Nanobody design against a BTB domain-containing protein

The target is a BTB domain-containing protein from Glomeraceae, and the sequence shown may be one domain of it.

Target sequence: MSVIQEIPAPYFVSLLHEEGSNYFNNKSHAFELKVEGLDRSFFVHLEYLTSQSTFFRDTLANVKEGDLVKIIVPSPETFEPIIEYLYFGNGDKWYDTMSPDNYNDVWENVQHLGLDEKARTICLAYYQNNLAIE

Starting nanobody, numbered sequentially along the chain: EVQLVESGGGLVQPGGSLTLSCAASGSTFSLYAMAWYRQAPGKKRELVAGIFRFGMPIYMDSVKGRFTISRDNAKNSVYLQMNSLRAEDTAVYYCAALQFTDDFVVIGYWGQGTLVTVSS

Backbone model:
Amino acid sequence: MSVIQEIPAPYFVSLLHEEGSNYFNNKSHAFELKVEGLDRSFFVHLEYLTSQSTFFRDTLANVKEGDLVKIIVPSPETFEPIIEYLYFGNGDKWYDTMSPDNYNDVWENVQHLGLDEKARTICLAYYQNNLAIE
Amino acid sequence: EVQLVESGGGLVQPGGSLTLSCAASGSTFSLYAMAWYRQAPGKKRELVAGIFRFGMPIYMDSVKGRFTISRDNAKNSVYLQMNSLRAEDTAVYYCAALQFTDDFVVIGYWGQGTLVTVSS
């Protein structure tokens, strides 16, 4: 029986999503994320971000528990639903936050954050269902 | 680079307790998520519990409520407190250091293993 060398990232992310209710809005094991243009900050957990975003994987390599990290994103107003999605993996709920008016803003955030294929597929489905011409 | 050495395995009765330790050498321990895996005879090596860089734990359902994983970055160590042990917990337990890539979580380093036998 061979020794496991690699675990597909989507499987690992699914384990995180199963625990999302224990950690969403929980300050334990967290750092503080401040987004320019929002009047609030988020208490977030490293692996929830770095496992689902190349931007966060690159920018958070040396972050420590309790740090304050300040970032700029293309659309602060559409950012919070993305954080919730990273914790719960609820694509239908995130989809329902999109509209013809905000879709481009959401997509710019998705590209900037370098979100994974599953996240991009949710955005593509919204586009195909609501914005694409026949 | 990190090297991992497990200790604390042994023979214990059902319902008993045991603490496993994993000592890491190398300067980058605090940059890794860590995990305990186990392999029973004739079975695949399976994840038991993981612990992230900031100490957030995850547990497989088979051990939730009975096992506690912890880490001490100052001592470069990971621990697995095993309580309410059952015969099915008999296995060689391995410490692992995890690296994340775009497509995979890679087991970058394994320890040599420590045998836990739960038997009356």

All structures and binding outcomes here are computed predictions, not measurements.

1. The first candidate combines I58L in CDR2 with I107L in CDR3. Predicted binding is improved, and it becomes the parent, the design on which further replacements are made. The pose shifts: binder residue 58 moves from target L15 to E19, while residue 107 trades packing against target Q5 and I7, and a backbone hydrogen bond with Q5, for contact with E6. Binder F100 also gains contact with target S51. This candidate alone cannot show which replacement helps.

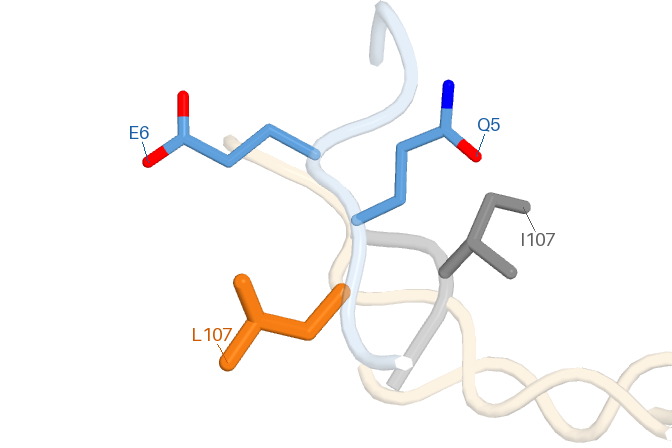
I107L near target Q5 and E6, with the old binder laid onto the new pose, the old side chain gray, the new one orange and target residues blue. Dashes in these pictures mark polar contacts in a single prediction; the text counts only contacts that most of the models share.

2. Y109N in CDR3 is predicted to be deleterious, so the parent stands. The tyrosine rests against target I4, whereas the asparagine only grazes M1, S2 and V3. Binder F104 also loses contact with target Q52 and T54. A small polar amide is probably a poor substitute for a ring lying against a hydrophobic side chain.

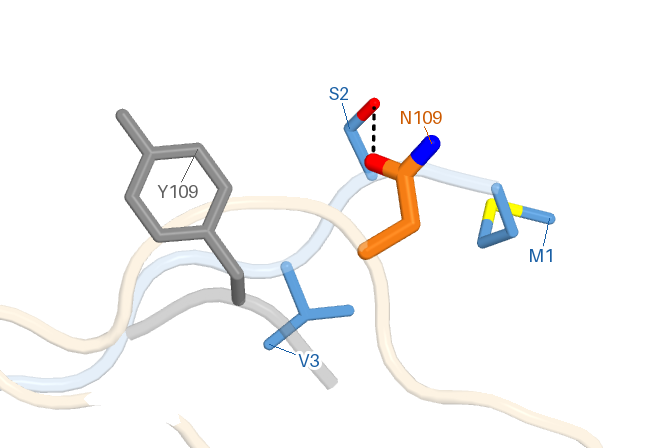
Y109N near target M1, S2 and V3, with the old binder laid onto the new pose.

3. With L31K in CDR1 and F100N in CDR3, predicted affinity is lower, and neither is kept. Binder L31 only brushes target A61, and the lysine finds no lasting partner. Binder F100 sits against target F12 and S51, while the asparagine makes glancing contact with T50, S51 and R57. Lost aromatic packing is a plausible cause, although the two replacements are not separated.

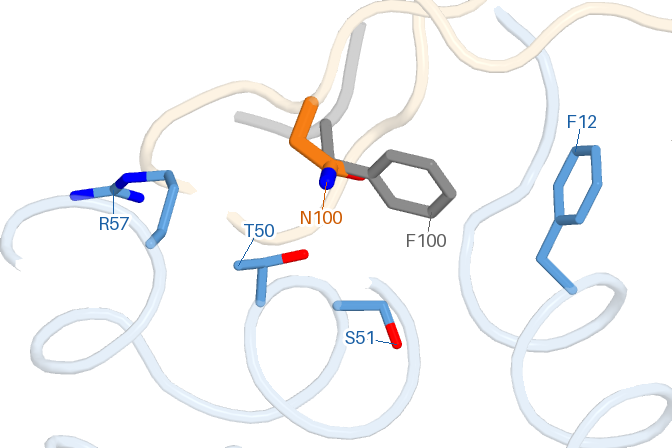
F100N with target F12, T50, S51 and R57.

4. G55A in CDR2 is predicted to be neutral, and the parent keeps its glycine. That glycine hardly reaches target H29, while the alanine forms a hydrogen bond to it through the backbone. The position seems to have room for a methyl group, but the added bond brings no evident advantage.

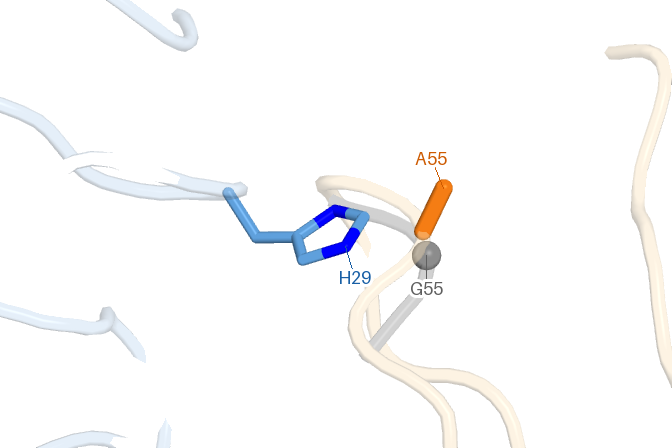
G55A beside target H29.

5. Pairing F100L with T101S in CDR3 gives a predicted loss, and both are dropped. The leucine lies against target R57 in place of the phenylalanine's contacts with F12 and S51. The serine preserves the threonine's backbone hydrogen bond to target R57. As in candidate 3, this suggests that the ring at binder position 100 is useful, though an effect of the accompanying replacement cannot be excluded.

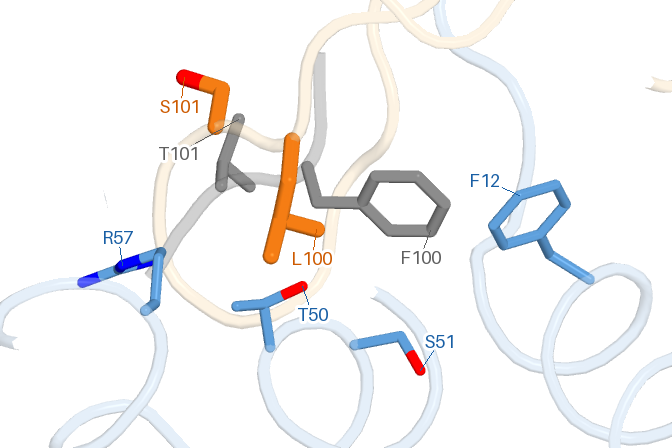
F100L and T101S with target F12, T50, S51 and R57.

6. Predicted binding is greatly reduced by F54E in CDR2, which is not adopted. The phenylalanine nestles among target H29, L46, V63, K64 and E65, and its backbone hydrogen-bonds to H29. The glutamate retains only the contacts with target K64 and E65 and puts its negative charge close to that of E65. Lost hydrophobic packing and charge repulsion probably both contribute.

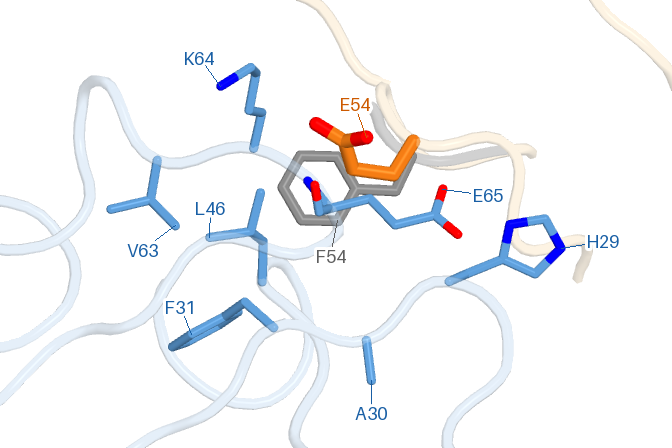
F54E among target H29, L46, V63, K64 and E65.

7. L58S in CDR2 brings a large predicted loss, and the leucine stays. In the parent it lies against target E19. The serine candidate cannot be placed reliably on the target, so there are no new contacts to interpret. One possibility is that this position needs the nonpolar bulk that leucine and the original isoleucine both supply.

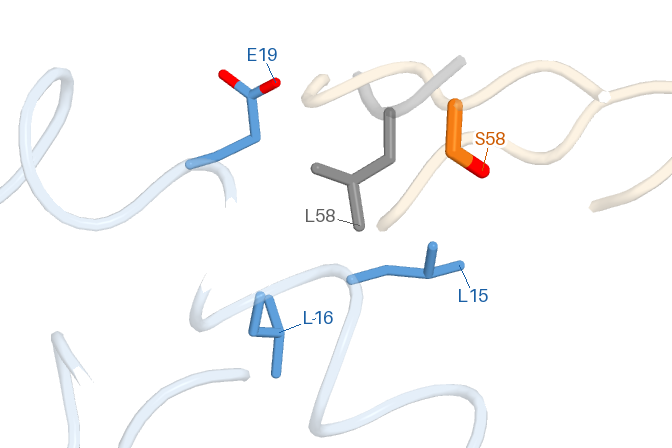
L58S with target L15, L16 and E19.

8. For F54R in CDR2 together with V105N in CDR3, predicted affinity is far lower, and the parent is retained. In the parent, F54 occupies the site lined by target H29, L46 and V63, and V105 touches target E6. The candidate's modelled pose is too uncertain to read. The result fits the idea from candidate 6 that charge is unwelcome at binder position 54, but V105N may share the responsibility.

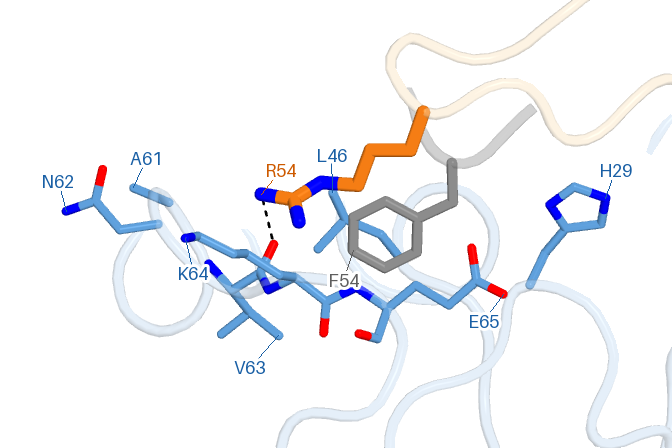
F54R with target H29, L46, V63, K64 and E65.

9. Q99R in CDR3 is predicted to be beneficial, and this candidate becomes the parent. The glutamine has no consistent target contact, whereas the arginine lies along target E6 and forms a salt bridge with it. Binder framework residue Y37 gains hydrogen bonds to the backbone of target A9 and P10, while binder G108 loses its backbone bond with target Q5. A long, positive side chain reaching an acidic partner is a likely source of the gain.

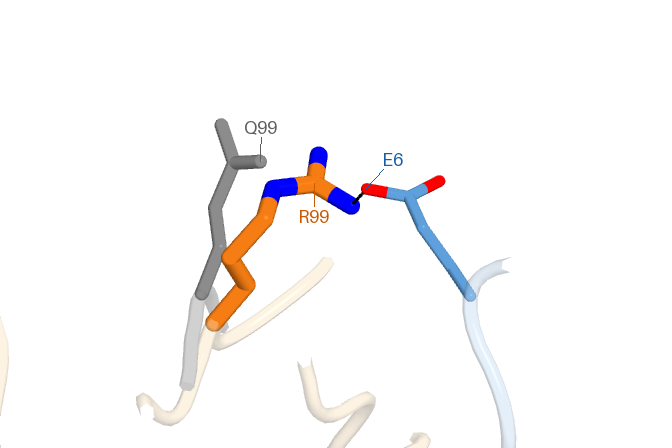
Q99R beside target E6.

10. L107I, which restores the starting residue in CDR3, is predicted to be strongly deleterious and is discarded. The leucine contacts target E6 and P8, while the isoleucine contacts I7 instead. The two are the same size, so shape probably matters: isoleucine branches at the beta carbon, next to the backbone, and may fit differently along the target's N-terminal segment. This suggests that I107L contributed to candidate 1, although the surrounding sequence differs.

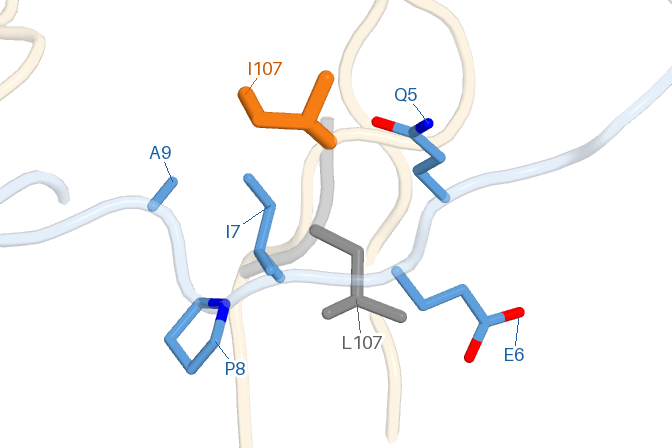
L107I along target Q5 to A9.

11. F52L in CDR2 yields a predicted gain and is carried forward in the new parent. The leucine keeps the phenylalanine's contacts with target F12, L16 and E47 and gives up Y48. Nearby, binder R53 gains packing against target E47, binder L58 exchanges target Y23 for L16, and the backbone of binder Y59 bonds to target E19. The smaller hydrophobic side chain may let CDR2 settle more snugly against the target's helices.

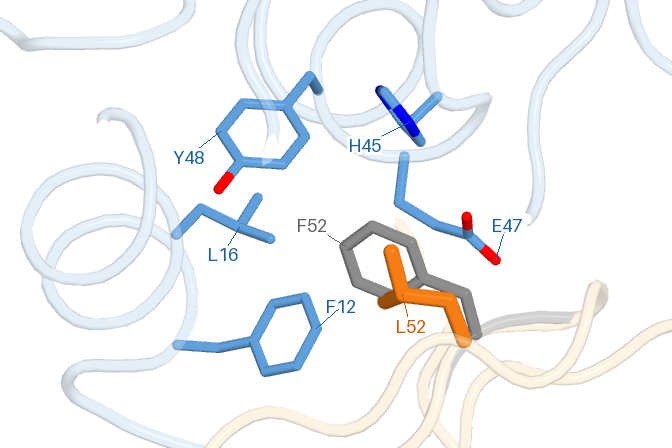
F52L among target F12, L16, H45, E47 and Y48.

12. Predicted binding is essentially unchanged by L107F in CDR3, so the parent keeps leucine. The phenylalanine holds the contacts with target E6 and P8 and adds I7, while binder Y109 loses contact with target E6. The position apparently accepts a larger hydrophobic residue that, like leucine, is unbranched at the beta carbon.

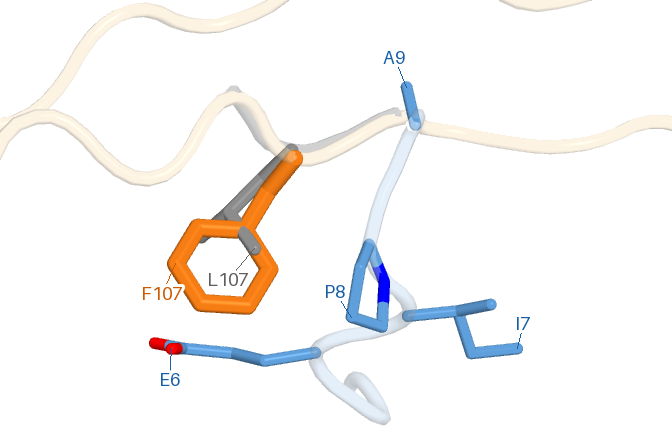
L107F along target E6, I7, P8 and A9.

13. With R53G in CDR2, predicted affinity is much lower, and the arginine is retained. Glycine keeps the backbone hydrogen bond to target E47 but loses the arginine's packing against L46 and E47 and its bond to the backbone of A61. The pose shifts, and binder Y37 loses its bonds to target A9 and P10. The arginine probably anchors the loop, and glycine's flexibility may add to the cost.

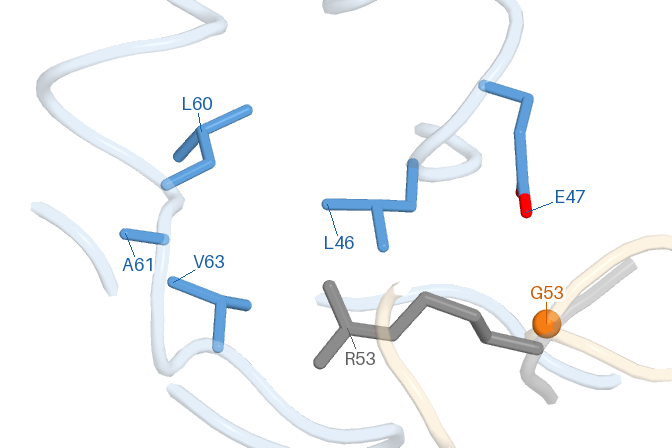
R53G with target L46, E47, L60, A61 and V63.

14. Combining M56D in CDR2 with L107V in CDR3 causes a large predicted loss, and neither is carried forward. The methionine touches target Y23, H29, H45 and Y48, while the shorter, charged aspartate reaches only Y23 and H29. The valine replaces the leucine's packing against target E6 and P8 with a backbone hydrogen bond to I7. The aromatic site plausibly suits methionine better than aspartate, but either replacement could contribute.

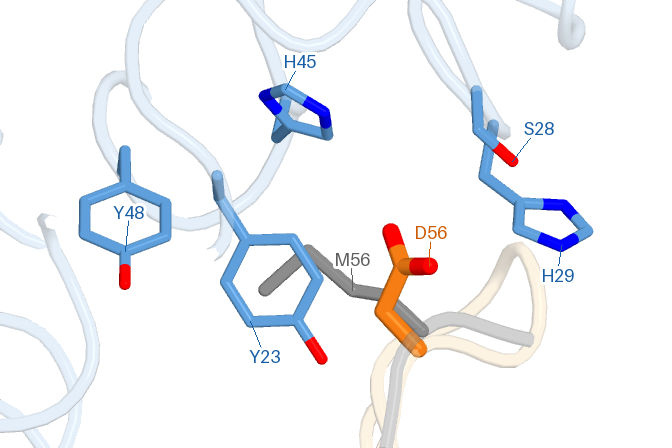
M56D among target Y23, H29, H45 and Y48.

15. With L107V alone, predicted binding is reduced, and the parent stands. The pose shifts, and the valine forms a backbone hydrogen bond with target Q5 in place of the leucine's contacts with E6 and P8. Binder Y37 loses its hold on target A9. Valine is beta-branched like isoleucine, which supports the reading of candidate 10. The loss is smaller than in candidate 14, suggesting that M56D adds its own cost there.

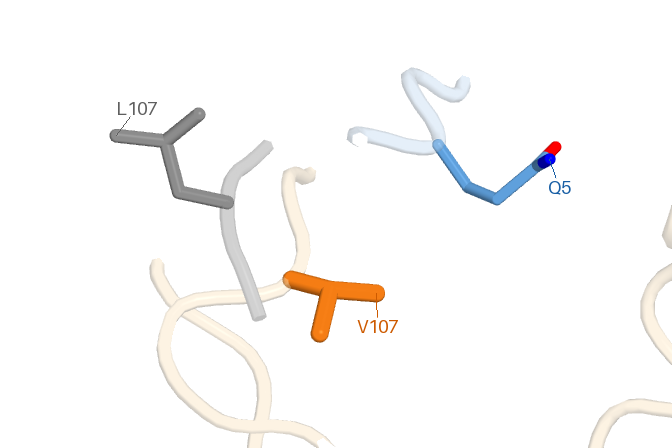
L107V near target Q5, with the old binder laid onto the new pose.

The best design overall is candidate 11, which carries F52L, I58L, Q99R and I107L. Its predicted affinity is far higher than that of the starting nanobody, and its interface is modelled with confidence.

Final sequence: EVQLVESGGGLVQPGGSLTLSCAASGSTFSLYAMAWYRQAPGKKRELVAGILRFGMPLYMDSVKGRFTISRDNAKNSVYLQMNSLRAEDTAVYYCAALRFTDDFVVLGYWGQGTLVTVSS

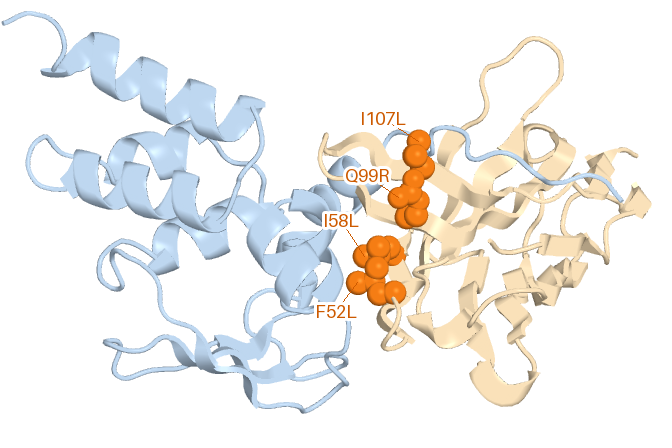
The final complex, with the target pale blue, the binder pale orange and the side chains that differ from the start as orange spheres.

Against this target, the predictions favor a largely hydrophobic CDR2. Binder position 52 does better with leucine than phenylalanine against target F12, L16 and E47, and a leucine at 58 covers target F12, L15, L16 and E19. Arginine is favored at binder position 53, where it reaches the backbone of target A61. So are phenylalanine at 54, against target H29, L46 and V63, and probably methionine at 56, among the target's tyrosines and histidines.

In CDR3, the predictions favor arginine at 99 to pair with target E6, and leucine or phenylalanine at 107 against target E6 and P8. Tyrosine is preferred over asparagine at 109, and phenylalanine appears useful at 100, though that evidence comes only from paired replacements. The modelled interface also includes backbone hydrogen bonds from binder V106 and G108 to target A9 and I7. The binder's framework takes part too, with Y37 and W110 on the same segment and K64 in a salt bridge with target E19, but none of these positions is tested by replacement.

The predictions argue against glutamate at binder position 54 and probably aspartate at 56, against shrinking 53 to glycine or 58 to serine, and against beta-branched side chains at 107.